Researcher: How does a small helical binder grip a site that mixes hydrophobic side chains, acidic groups and loop backbone? The target is a Morc S5 domain-containing protein from Panpulmonata, and the binder has 79 residues.

Target: MKLILRGKPVRSKLVSRSLSKTERDTYRPTWLMMPIKIIFGFNCDMLNDYGMMLYHNNRLIKAYEKVGYQKQENELGVGVVGVAEVDFLEPIHNKQDFKTDEKYISLMKAFGEKLNDYWNEKIQGQTSQTPHARR

Starting binder: SRLRAEVERVLDDLRRSGELDPRGPSRADVRRALREAIRDLGPNYSREAALFIAARRLRRRFGPRAAAVVRGLQRLMRQ

Modeller: The structures and binding effects here are presumably reasonable computed guesses, not measurements. Each variant is compared with the parent sequence, the best design so far.

Researcher: Explain what E48D+R78E does to binding.

Modeller: It is predicted to impair binding. In the parent, binder E48 on helix 3 lies against target F42 and forms a salt bridge with K21, while binder R78 on helix 4 pairs with target D45. The variant has no reliable pose. Shortened reach or charge repulsion could be responsible, but the substitutions can't be separated.

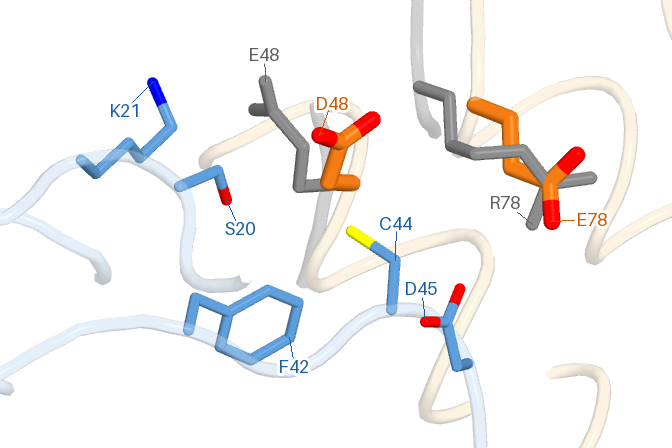
E48D+R78E near target K21, F42 and D45, with old side chains gray, new ones orange and target residues blue. The close-ups each come from a single predicted structure, whose polar contacts are dashed; the description keeps to bonds found in a majority of the models.

Researcher: Is F52Y something I'd regret ordering?

Modeller: No, predicted binding improves. This helix 3 ring sits among target F42, M46, L47, V78 and G79. Tyrosine keeps that packing, adds C44 and hydrogen-bonds to the backbone of M46 and L47, so its hydroxyl probably satisfies polar groups beside the hydrophobic patch. Binder R56 also gains a bond to the L47 backbone. F52Y joins the parent sequence.

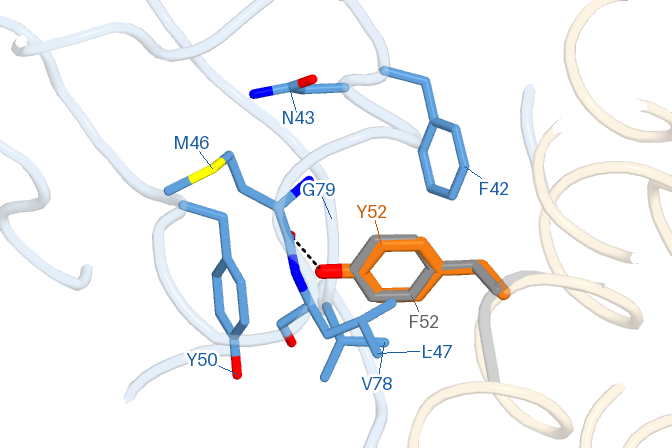
F52Y among target F42, M46, L47 and V78.

Researcher: I'm tempted to drop R56S. Would I miss a better binder?

Modeller: No, predicted binding falls sharply. From helix 3, arginine lies across target L47 and V78, hydrogen-bonds to Y50 and the L47 backbone, and pairs with E75. Serine has neither that length nor that charge, and no dependable pose emerges.

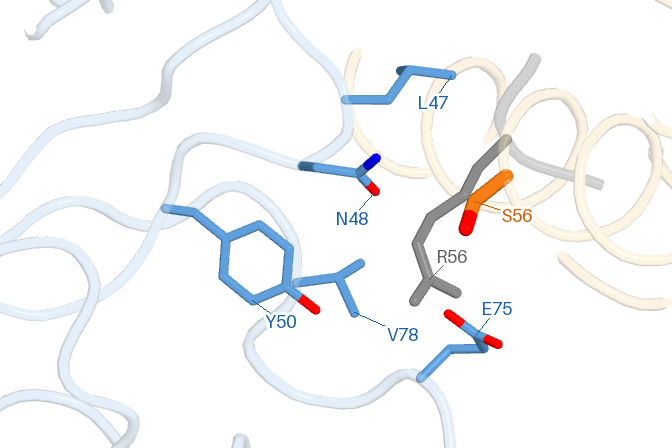
R56S near target L47, Y50, E75 and V78.

Researcher: Does R56H disrupt association with the target?

Modeller: Yes, severely in the prediction, and the binder's placement is uncertain. Histidine is larger than serine but mostly neutral, and probably can't span the same partners as arginine.

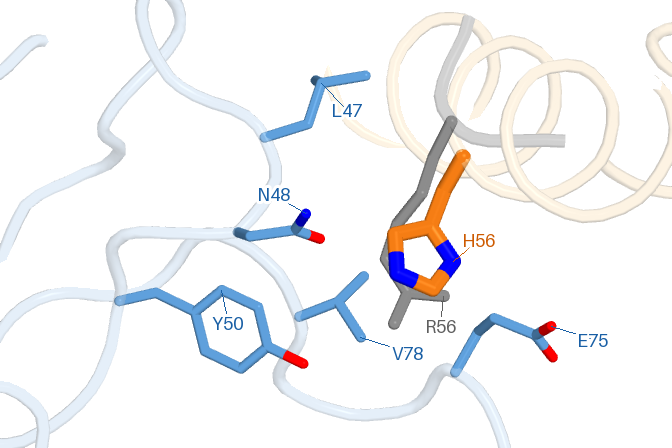
R56H near target L47, Y50 and E75.

Researcher: Explain what Y52V does.

Modeller: It greatly weakens predicted binding, leaving no trustworthy pose. Valine likely underfills the space between target F42, L47 and V78, and it has no hydroxyl to offer the loop backbone.

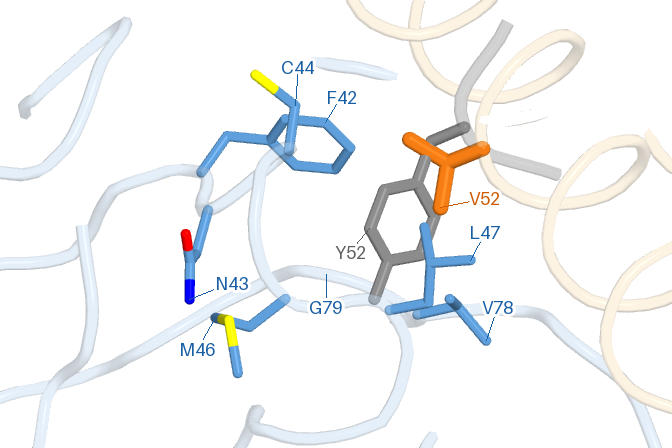
Y52V among target F42, M46, L47 and V78.

Researcher: Would I regret ordering Q74N?

Modeller: Probably; computed binding gets much worse. Binder Q74, on helix 4, hydrogen-bonds to the target backbone at C44 and D45. Asparagine's amide is one carbon closer to the helix and may fall short, though there is no settled pose to confirm that.

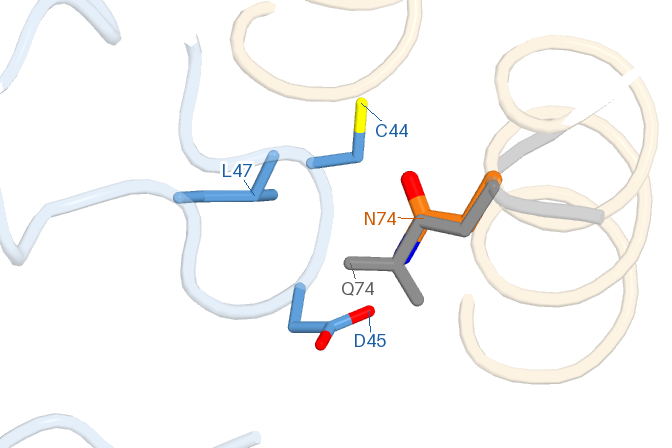
Q74N beside target C44 and D45.

Researcher: If I leave out I53R, am I missing a better binder?

Modeller: No, expected binding declines steeply. This helix 3 isoleucine rests against target E75 and V78. Arginine could in principle pair with E75, but the variant can't be placed with confidence. The spot may need compact hydrophobic packing more than another charge.

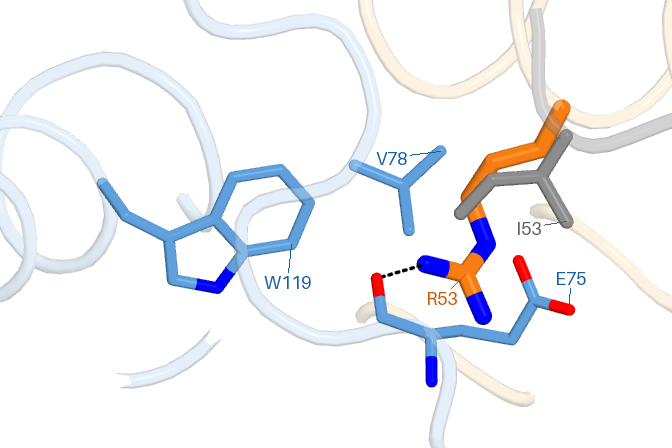
I53R near target E75, V78 and W119.

Researcher: Does E48H disrupt association?

Modeller: Yes, association is predicted to weaken. Histidine still touches target K21 and F42 but loses the hydrogen bond that glutamate makes to S20 in this parent. Binder Y52 also slips off target C44. Packing alone seems insufficient at position 48.

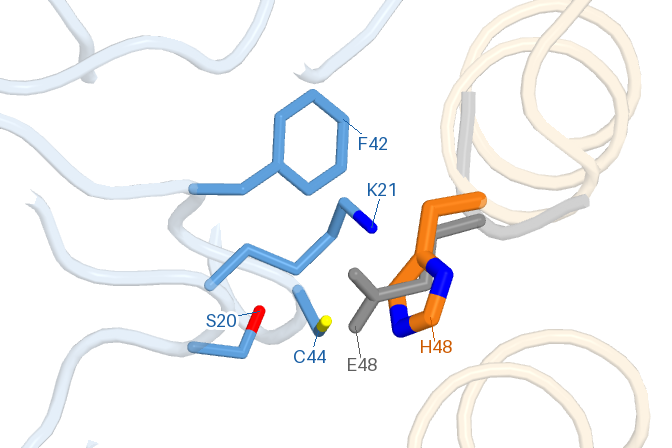
E48H near target S20, K21 and F42.

Researcher: Explain the effect of A55G.

Modeller: It strongly impairs modelled binding. Both residues only graze target L47 from helix 3, so direct contact explains little. However, binder Y52 and Q74 lose their contacts with target C44, and binder R59 leaves L47. Glycine may loosen the helix that presents much of the interface.

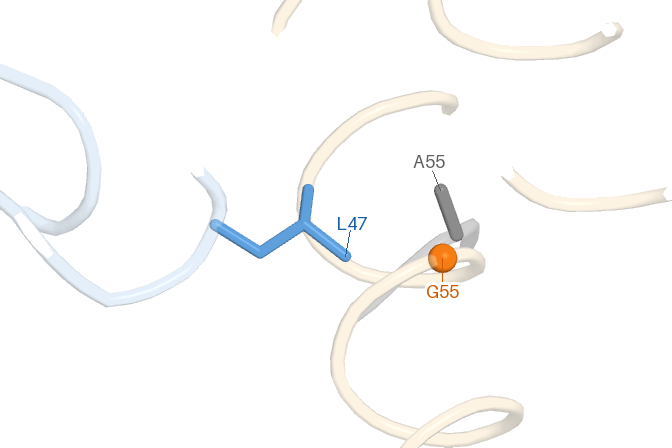
A55G beside target L47.

Researcher: Is D40L an order I'd regret?

Modeller: No, predicted binding improves greatly. The aspartate on helix 2 only brushes target Q124. Leucine settles against target E75 and L76, and its backbone hydrogen-bonds to Q124, while binder A49 gains contact with target F42. A hydrophobic side chain presumably suits this edge better than an acid does. D40L is carried forward.

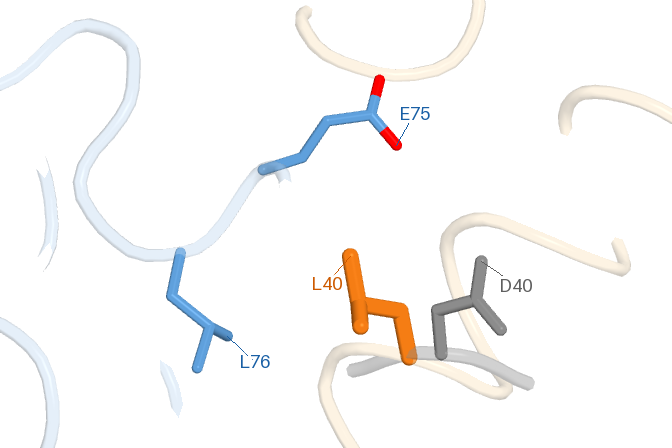
D40L beside target E75 and L76.

Researcher: Would dropping E6R+E8D mean missing a better binder?

Modeller: Yes, keep it; it is predicted to bind better. Both positions are on helix 1, with no lasting target contact before or after. Elsewhere, binder E48 regains its bond to target S20, and binder R56 its packing on L47. The contacts don't show why, or which substitution matters. Both enter the parent sequence.

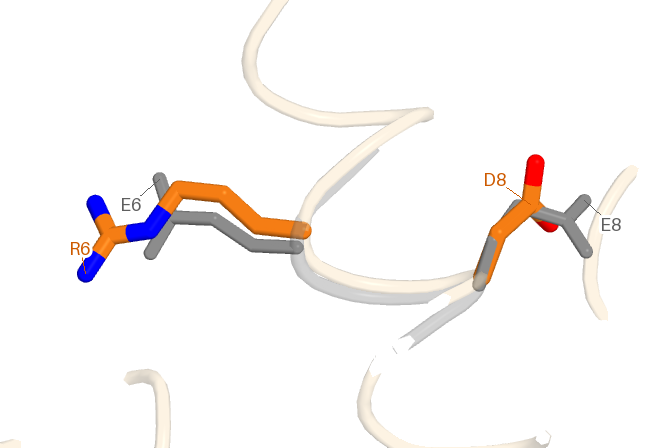
E6R+E8D, with no target residue close enough to be drawn.

Researcher: Does R56V disrupt association?

Modeller: Yes, the predicted loss is large. Valine still touches target L47 but gives up V78, the hydrogen bonds and the E75 salt bridge. Binder Y52 loses target C44 and M46, and binder L40 its bond to Q124. Taken with serine and histidine, this suggests the position needs both reach and a charged, hydrogen-bonding tip.

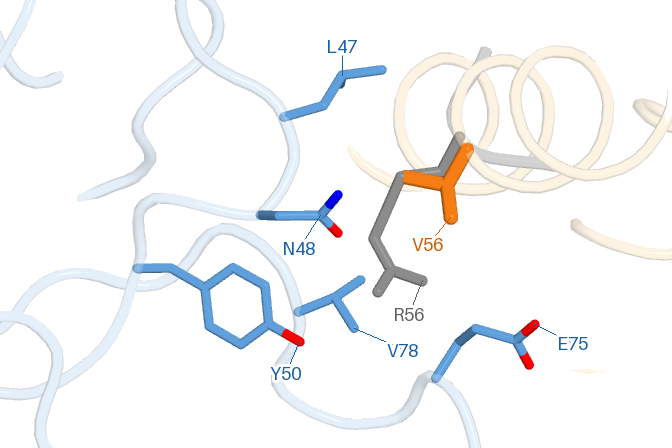
R56V near target L47, Y50, E75 and V78.

Researcher: Explain what N44D does to binding.

Modeller: It is expected to weaken binding greatly. This residue, in the binder loop before helix 3, touches target G125 either way. Binder A55 gains packing on target L47, but binder R56 loses packing on L47 and V78, and binder E48 its bond to S20. The new charge may shift the loop, though the local contact doesn't explain it.

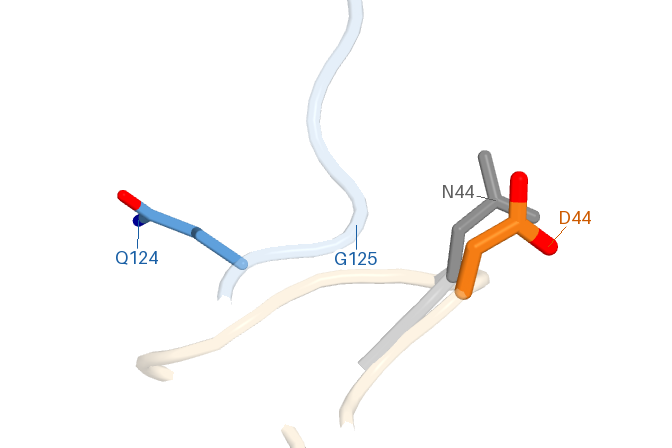
N44D near target Q124 and G125.

Researcher: Would I regret R60K?

Modeller: Not really; predicted binding is about the same. Arginine on helix 3 forms a salt bridge with target E75, whereas lysine holds no consistent contact. That bridge may be dispensable because binder R56 and R57 also pair with E75. The parent keeps R60.

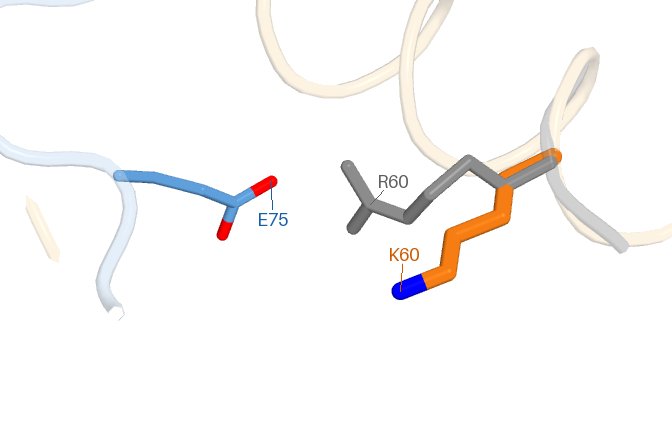
R60K near target E75.

Researcher: I'm tempted to drop E48W. Would I miss a better binder?

Modeller: No, computed binding declines sharply. Tryptophan lies against target K21 and F42 but forfeits the S20 hydrogen bond. Binder Y52 loses target C44 and M46, and binder L40 its bond to Q124. As with histidine, a ring appears to be a poor exchange for glutamate's carboxylate.

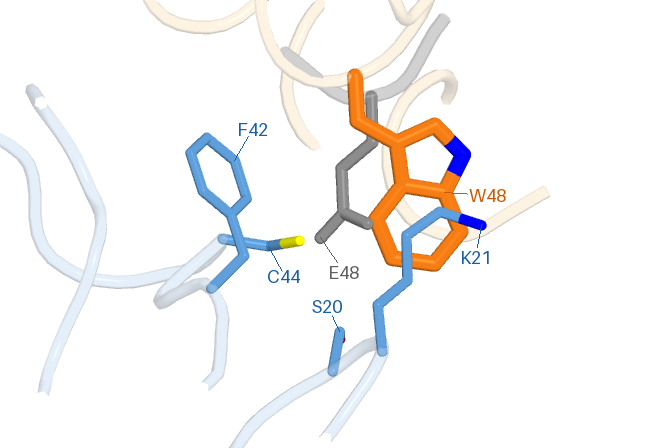
E48W near target S20, K21 and F42.

Researcher: Does Q74H disrupt association?

Modeller: Yes, modelled association weakens. Histidine keeps the hydrogen bond to the target C44 backbone and adds packing on L47, but binder R56 loses both its packing and its backbone bond at L47. The ring may compete for that space. Glutamine seems to offer enough reach without the bulk.

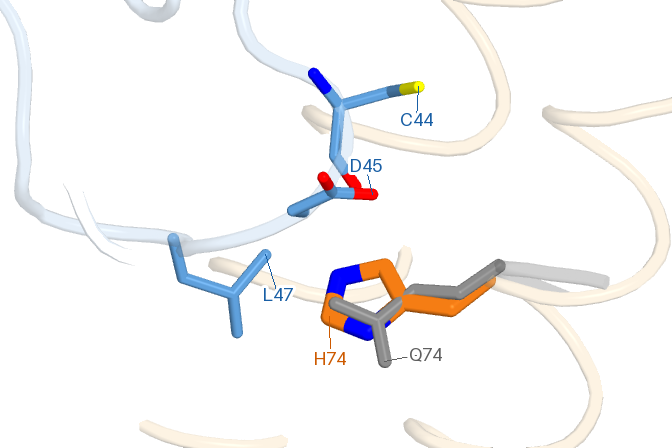
Q74H near target C44, D45 and L47.

Researcher: Which design is best overall?

Modeller: The one carrying E6R+E8D+D40L+F52Y. It is predicted to bind far better than the starting design, with a confidently modelled interface.

Final binder: SRLRARVDRVLDDLRRSGELDPRGPSRADVRRALREAIRLLGPNYSREAALYIAARRLRRRFGPRAAAVVRGLQRLMRQ

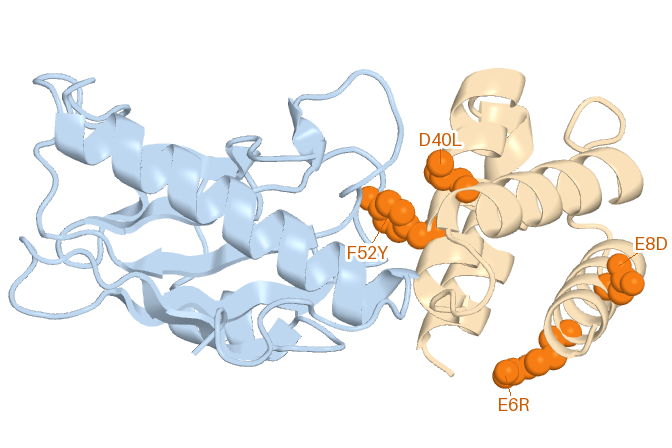
The final complex, with the target pale blue, the binder pale orange and side chains that differ from the start as orange spheres.

Researcher: What does this target want from a binder?

Modeller: The predictions favor an interface centered on binder helix 3. Tyrosine at 52 fills the hydrophobic patch around target F42, L47 and V78 while bonding to the loop backbone, and arginine at 56 links target L47, Y50 and E75. Around these, they favor glutamate at 48 for target S20, isoleucine at 53 for V78, glutamine at 74 for the C44 backbone, and leucine at 40 for E75 and L76. Binder position 60 tolerates lysine, and the helix 1 pair helps for unclear reasons.

They disfavor shorter side chains at binder positions 52, 56 and 74, rings at 48 and 74, arginine at 53, glycine at 55 and aspartate at 44. An added contact is no guarantee of better predicted binding, especially when Y52 or R56 loses part of its hold.